Student: The target is succinate dehydrogenase assembly factor 3 from Paramecium.

Target sequence: MDQLKGIGMQVFYTILKQHRRKLRPEMRILGDAYVKEEFRQAHQKANQEQYIEFLKRWAIYIEELDKSKQIGRDLTSEEKALLNEDQIDNLAKLKEFSKQQKSE

Starting nanobody sequence: EVQLVESGGGLVQPGGSLRLSCAASGFTFSNYGMSWVRQAPGKGLEWIGRITYFGNTYYNPSLKSLVTISRDNSKNTLYLQMNSLRAEDTATYYCARDGYPSFFQTVEALDYWGQGTTVTVSS

The two are predicted to dock like this:
């Protein structure tokens, strides 16, 4: 299981890298928050078989993201609503922090 | 062979409640996320929500107060509980298997679909 979690962390970082390459900042922030929570739950709860399947499906996501030409679009109202309150709050905090950094 | 069979649809009065079931076979149910989608007559597909294989749920916000998704991995069954039903909830309801994770709703991520069960909300 420990070797498998090491492979999982490589997949996780690959997803974050692809979000940087493929997504606009707003989508990237929300997508990163979603994938972080999913990996946190998997690391806490998944058995070995479940974790293998979890990683296989995220690998498919990486492939589909590579194929996408719709990079950097704004989230629809429905997409924003798929995020939990913590993900939405983190986005608002990051936007405020980003404004403060640039003003100084 | 992957099969998904919905049941529990029918006629219900406005304000009523209904629980739909989706029996899964041909795959290891506990390893997959599952979604519910509906289609009202003459309308496009509307994603209702999903449940991950760990039990986390995500809902379309316009439906969040009406619906609860659950799963029983020991019975290979996905459930949709609907409450306070209205005429506009009349639709064919489908269960579908998540082929890969999507942090945004897309029906394109759903790789296998049931044939649907029809819910009619009428006085």
């Amino acid at each position: 299981m420990d070797q498998l979690k090491g492979i999982g962390m490589q997949v996780f970082y690959t997803i974050l890298k692809q979000h940087r390459r493929k997504l606009r900042p707003e989508m990237r922030i929300l997508g990163d928050a979603y994938v972080k929570e999913e990996f946190r739950q998997a690391h806490q709860k998944a058995n070995q078989e479940q974790y293998i399947e979890f990683l296989k499906r995220w690998a498919i996501y990486i492939e589909e993201l590579d194929k996408s030409k719709q990079i950097g679009r704004d989230l629809t109202s429905e997409e924003k609503a798929l995020l939990n309150e913590d993900q939405i709050d983190n986005l608002a905090k990051l936007k405020e922090f980003s404004k403060q950094q640039k003003s100084e | 062979e992957v099969q998904l069979v919905e049941s529990g649809g029918g006629l219900v009065q406005p304000g009523g409640s209904l629980r739909l079931s989706c029996a899964a076979s041909g795959f290891t149910f506990s390893n997959y996320g599952m979604s519910w989608v509906r289609q009202a007559p003459g309308k496009g597909l509307e994603w209702i929500g999903r449940i991950t294989y760990f039990g986390n749920t995500y809902y379309n916000p316009s439906l969040k107060s009406l619906v609860t998704i659950s799963r029983d991995n020991s019975k290979n069954t996905l459930y949709l509980q609907m409450n306070s039903l209205r005429a506009e909830d009349t639709a064919t309801y489908y269960c579908a298997r998540d082929g890969y994770p999507s942090f945004f709703q897309t029906v394109e991520a759903l790789d296998y679909w049931g044939q649907g069960t029809t819910v009619t909300v009428s006085s």

All structures and effects on binding discussed here are computed predictions, not laboratory measurements.

What does the binder mutation Y53E do?

Tutor: It ranks better and becomes the current lead. The CDR2 tyrosine rests against target Q50 and F54, whereas glutamate forms a salt bridge with target R57. That charge pairing plausibly explains the gain, although the pose also shifts.

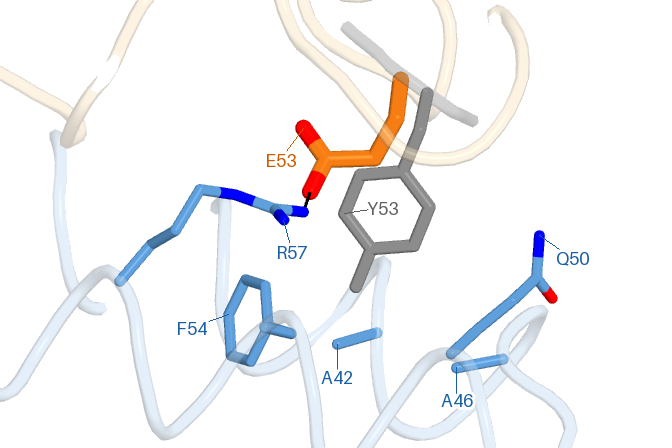
Y53E near target Q50, F54 and R57, with the old side chain gray, the new one orange and target residues blue. These views use one predicted model apiece and draw its polar contacts as dashes; the text follows the consensus of the predictions, so the two can differ.

Student: What about Y32W/Y58V?

Tutor: The pair is predicted to be tolerated, but is not kept. In CDR1, tryptophan meets target R57 just as tyrosine does. In CDR2, valine trades Y58's contact with target Y34 and hydrogen bond to target E38 for contact with target L82.

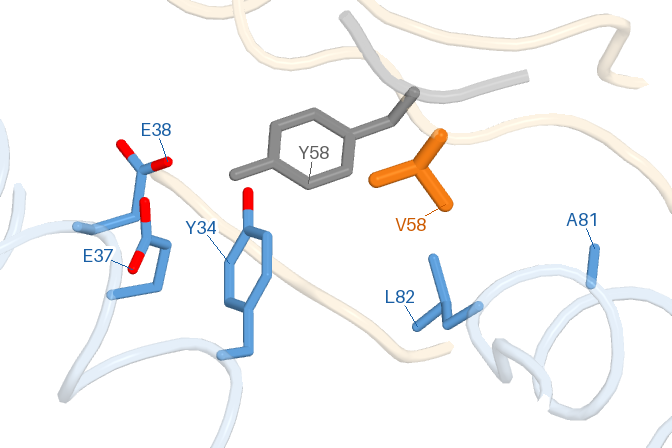
Y58V with target Y34, E38 and L82.

Student: How does G33P/Y100V fare?

Tutor: It outperforms the current lead in silico and replaces it. Proline in CDR1 reaches target R57, where glycine has no steady contact. Valine in CDR3 retains tyrosine's contacts with target I60, Y61 and E64. Proline may also stiffen its loop, but neither mutation can be credited alone.

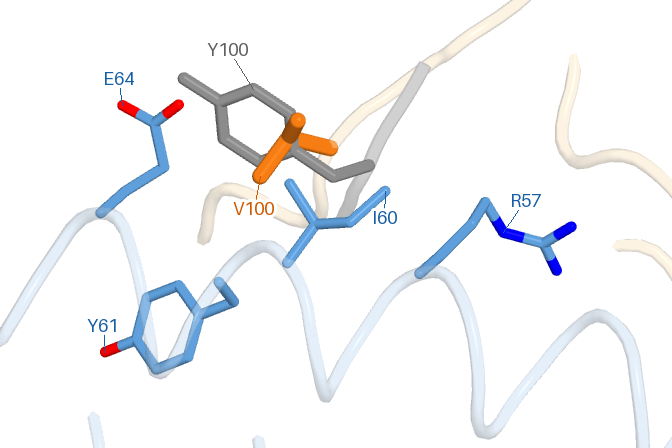
Y100V with target I60, Y61 and E64.

Student: And P33W/R50F?

Tutor: That ranks far worse. Binder position 33 leaves target R57 for target E38, while CDR2 position 50 exchanges a hydrogen bond to target Y34 for contact with target L82. The pose shifts, bringing binder E53 close to target E38, so repulsion between acids may contribute.

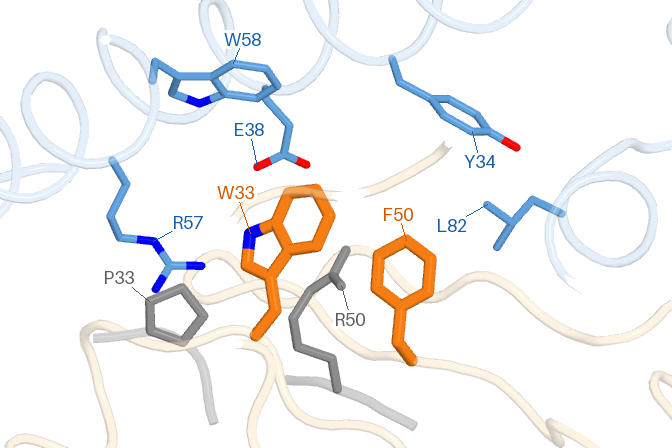
P33W/R50F with target Y34, E38, R57 and L82.

Student: What happens with V100I?

Tutor: It ranks about the same, so valine stays. Isoleucine still touches target I60 and Y61, though no longer E64. Either branched hydrophobic side chain seems to suit this patch.

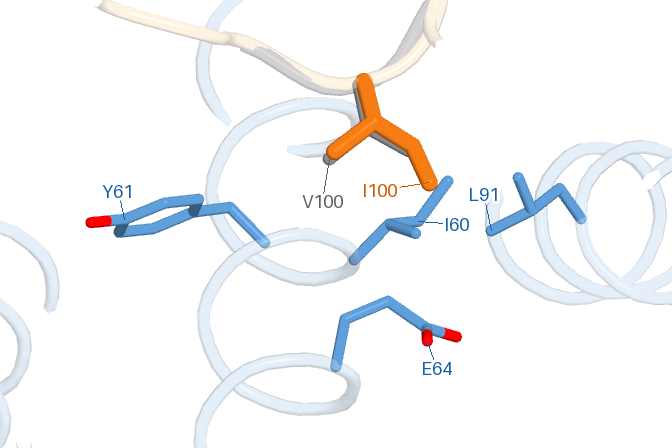
V100I near target I60, Y61 and E64, with the old binder overlaid on the new pose.

Student: What comes of P33V/F104L?

Tutor: It is predicted to be harmless, without displacing the current lead. Valine loses proline's contact with target R57. In CDR3, leucine keeps target M27 and E79 but gives up L30 and R73. Neither ring appears essential.

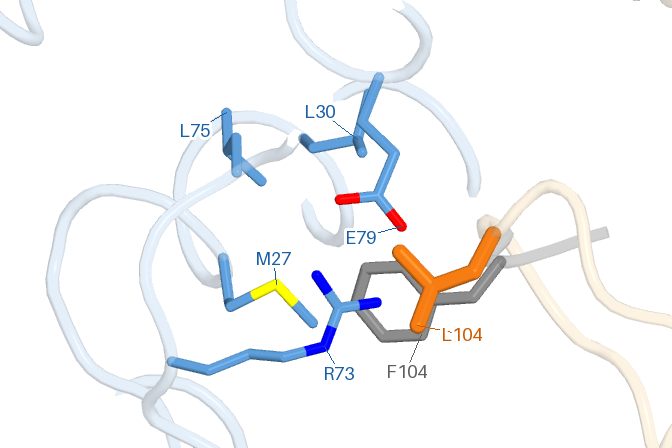
F104L with target M27, L30, R73 and E79.

Student: How about N56Y?

Tutor: The ranking hardly moves, and asparagine stays. This CDR2 residue only grazes target E37, E38 and Q41, while tyrosine lies against target Q41 and K45 in a shifted pose. Binder T52 and Y58 gain hydrogen bonds to target Q41, yet the added contacts bring no advantage.

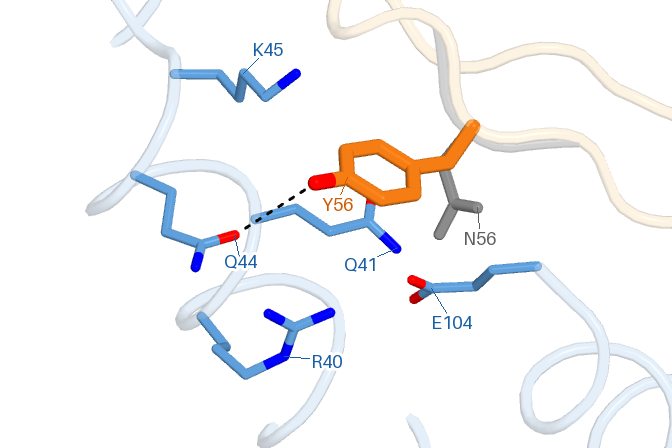
N56Y near target Q41 and K45, with the old binder overlaid on the new pose.

Student: What does N31S/E53G do?

Tutor: It is predicted to be very damaging. Glycine removes the salt bridge to target R57. In CDR1, serine still touches the target's own E53, but loses N31's contact with target Q50, hydrogen bond to target E49 and backbone hydrogen bond to R57. Both mutations cost an interaction with that arginine, and either could matter.

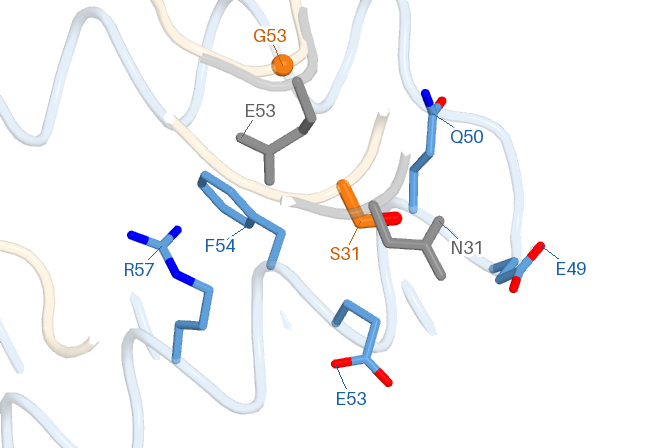
N31S/E53G with target E49, Q50, E53 and R57.

Student: And E53Q/G99E?

Tutor: It underperforms badly in silico. Glutamine resembles glutamate in shape but lacks its charge, and only brushes target F54 and R57. The new CDR3 glutamate scarcely reaches target R57 or I60. The lost salt bridge is a likely cause, though replacing glycine could also strain the loop.

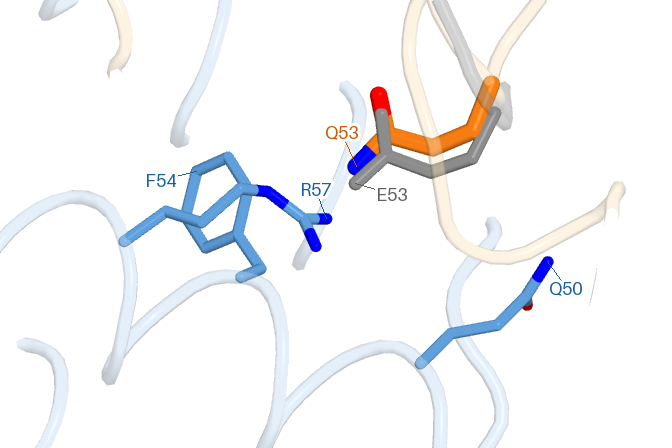
E53Q with target Q50, F54 and R57.

Student: Where does Y58R land?

Tutor: It ranks about level with the current lead, which stands. Arginine stays against target Y34 but loses the hydrogen bond to target E38, and forms no salt bridge there despite the opposite charges.

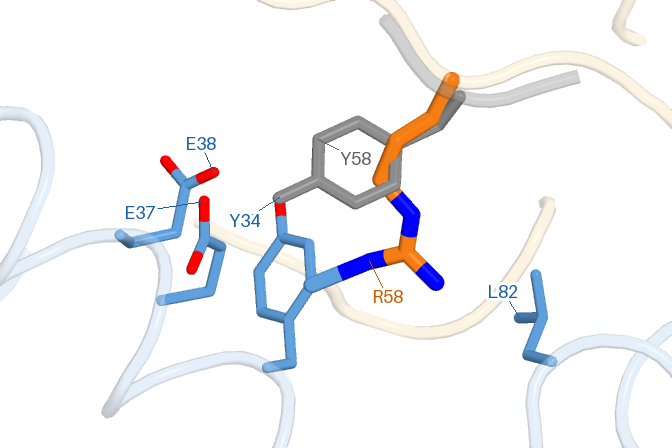
Y58R with target Y34, E37 and E38.

Student: What about F104H?

Tutor: Histidine is predicted to be tolerated, though it is not adopted. The pose shifts, and of phenylalanine's target partners M27, L30, R73 and E79, only M27 remains. Broad hydrophobic coverage seems unnecessary here.

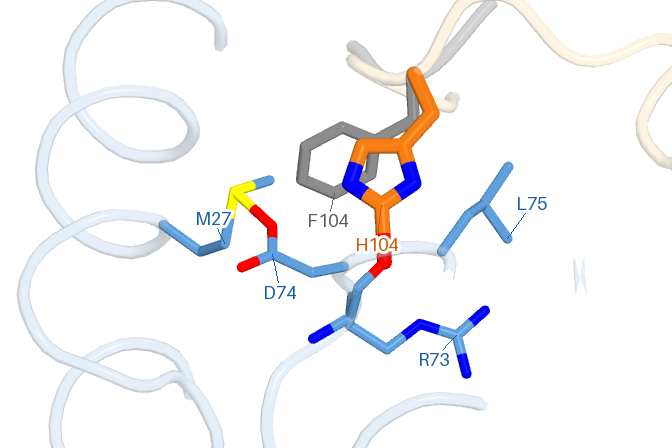
F104H near target M27 and R73, with the old binder overlaid on the new pose.

Student: How does E53Y/Y58I compare?

Tutor: It ranks far worse. Tyrosine replaces the salt bridge to target R57 with contact to target F54, and isoleucine keeps target Y34 but loses E38. Binder S30 and N31 also let go of target Q50. Since position 58 accepts other replacements, suspicion falls on E53Y.

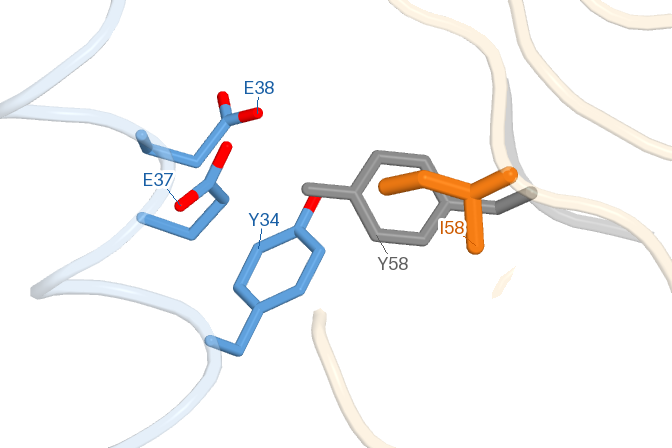
Y58I with target Y34, E37 and E38.

Student: What is the effect of N31E?

Tutor: It is predicted to be harmless, but is not carried forward. Glutamate preserves contact with target E49, Q50 and E53, along with the backbone hydrogen bond to target R57. It loses the hydrogen bond to E49 and sits near the like charge of target E53, perhaps offset by a new hydrogen bond from binder Y32 to that residue.

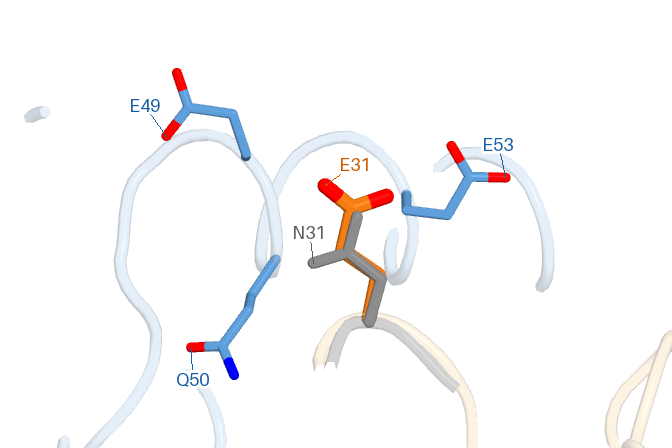
N31E with target E49, Q50 and E53.

Student: And Y58H/F103S?

Tutor: This pair underperforms in silico. Histidine gives up Y58's contacts and merely skims target E38 and L82. In CDR3, phenylalanine covers target L30, G31, Y34 and Y61, while serine reaches only Y34. A small polar group probably fills that largely hydrophobic patch poorly, though this trial does not isolate it.

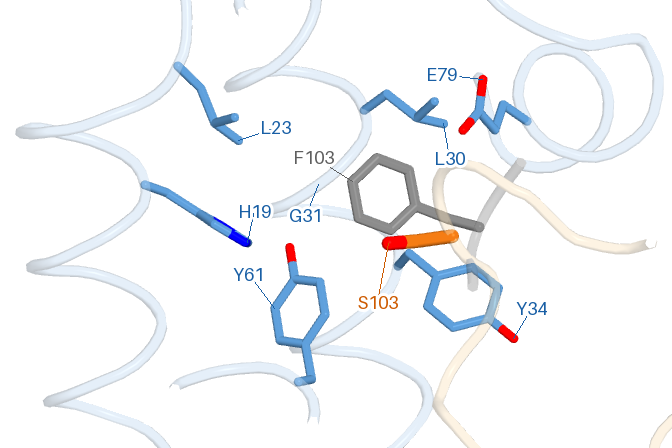
F103S with target L30, G31, Y34 and Y61.

Student: What does E53Y do alone?

Tutor: It is predicted to be very harmful. Tyrosine again meets target F54 instead of pairing with target R57, and binder F54 loses contact with target Q50 and F54. This single mutation suffices for a large drop, supporting the inference that the charge pair matters more than aromatic contact.

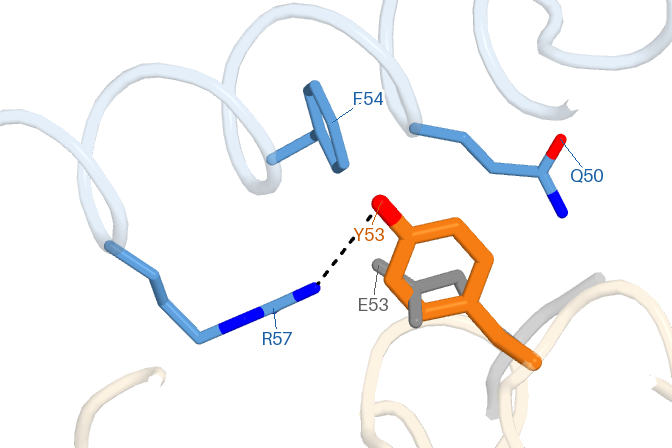
E53Y with target Q50, F54 and R57.

Student: How about V100R/F104K?

Tutor: It is predicted to be advantageous and becomes the current lead. Arginine keeps valine's contacts with target I60 and E64 but loses Y61, and lysine retains only target M27. Positive charge may suit the acidic E64, but no salt bridge appears, and the contacts do not explain the gain or show which mutation supplies it.

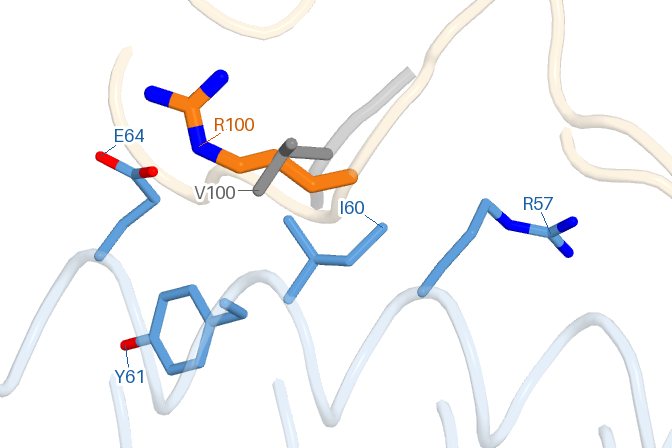
V100R with target I60, Y61 and E64.

Student: What happens with D98S/S102Y?

Tutor: It ranks far worse. Before and after, these CDR3 positions make only glancing contact, 98 with target R57 and 102 with target Y34. The contacts leave the drop unexplained; an effect on loop shape is one possibility.

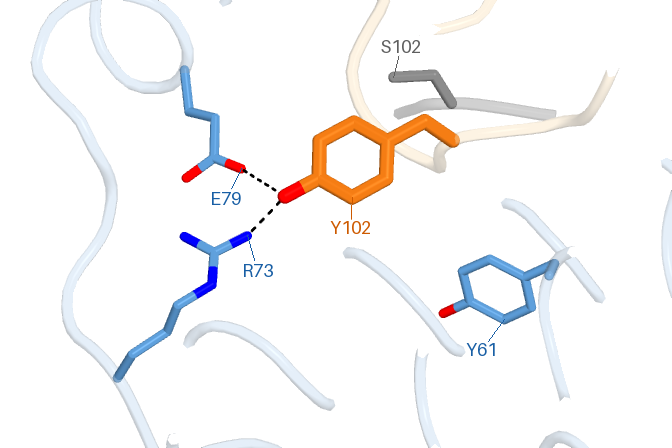
S102Y near target Y61, R73 and E79, with the old binder overlaid on the new pose.

Student: And N31F/F103W?

Tutor: The combination is predicted to be harmful. Phenylalanine keeps N31's neighbors but loses the hydrogen bond to target E49. Tryptophan covers the same patch as F103 and adds a hydrogen bond to target Y61, while binder R100 gains a salt bridge with target E64. A nonpolar ring among polar residues, or extra bulk at 103, may outweigh those additions.

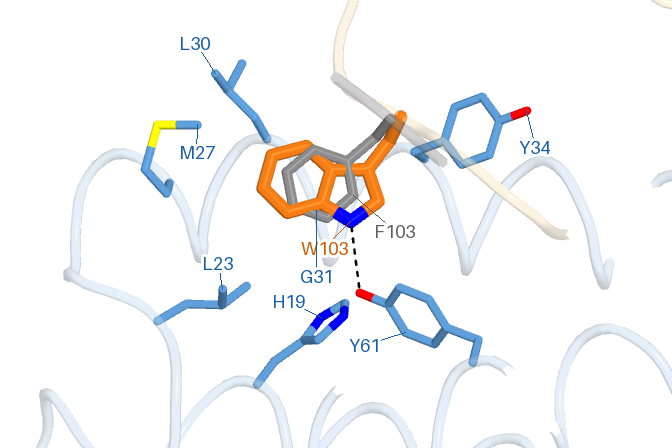
F103W with target L23, M27, L30, Y34 and Y61.

Student: Which design ranks best overall?

Tutor: The one carrying G33P/Y53E/Y100R/F104K, which ranks far better than the start and has a confidently predicted interface.

Its sequence: EVQLVESGGGLVQPGGSLRLSCAASGFTFSNYPMSWVRQAPGKGLEWIGRITEFGNTYYNPSLKSLVTISRDNSKNTLYLQMNSLRAEDTATYYCARDGRPSFKQTVEALDYWGQGTTVTVSS

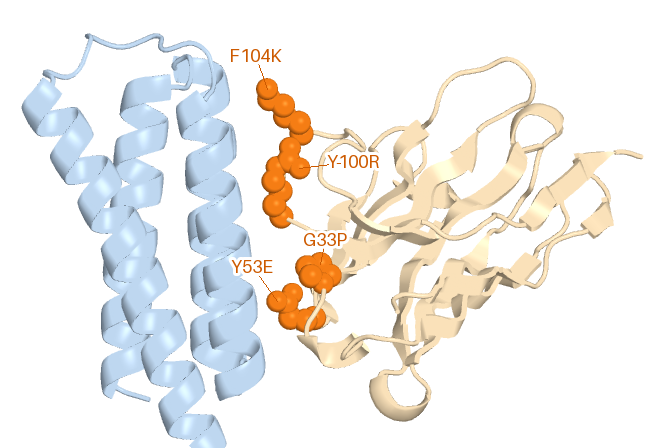
The final complex, with the target pale blue, the binder pale orange and side chains differing from the start as orange spheres.

Student: What does this target want from a binder?

Tutor: Most clearly, the predictions favor glutamate at binder position 53, paired with target R57. Binder Y32, P33, P101 and the backbone of N31 surround that same arginine. They also appear to favor a polar side chain at 31 and phenylalanine at 103, against target L23, M27, L30, G31, Y34 and Y61, although that evidence comes mostly from paired mutations. Binder F54 spreads across target Q41, A42, K45, A46, Q50 and F54, but is never varied.

Binder positions 56, 58, 100 and 104 are more permissive, with arginine at 100 and lysine at 104 favored together. The predictions argue against removing the charge at 53, placing bulky aromatics at both 33 and 50, or combining D98S with S102Y, even though those two positions hardly meet the target.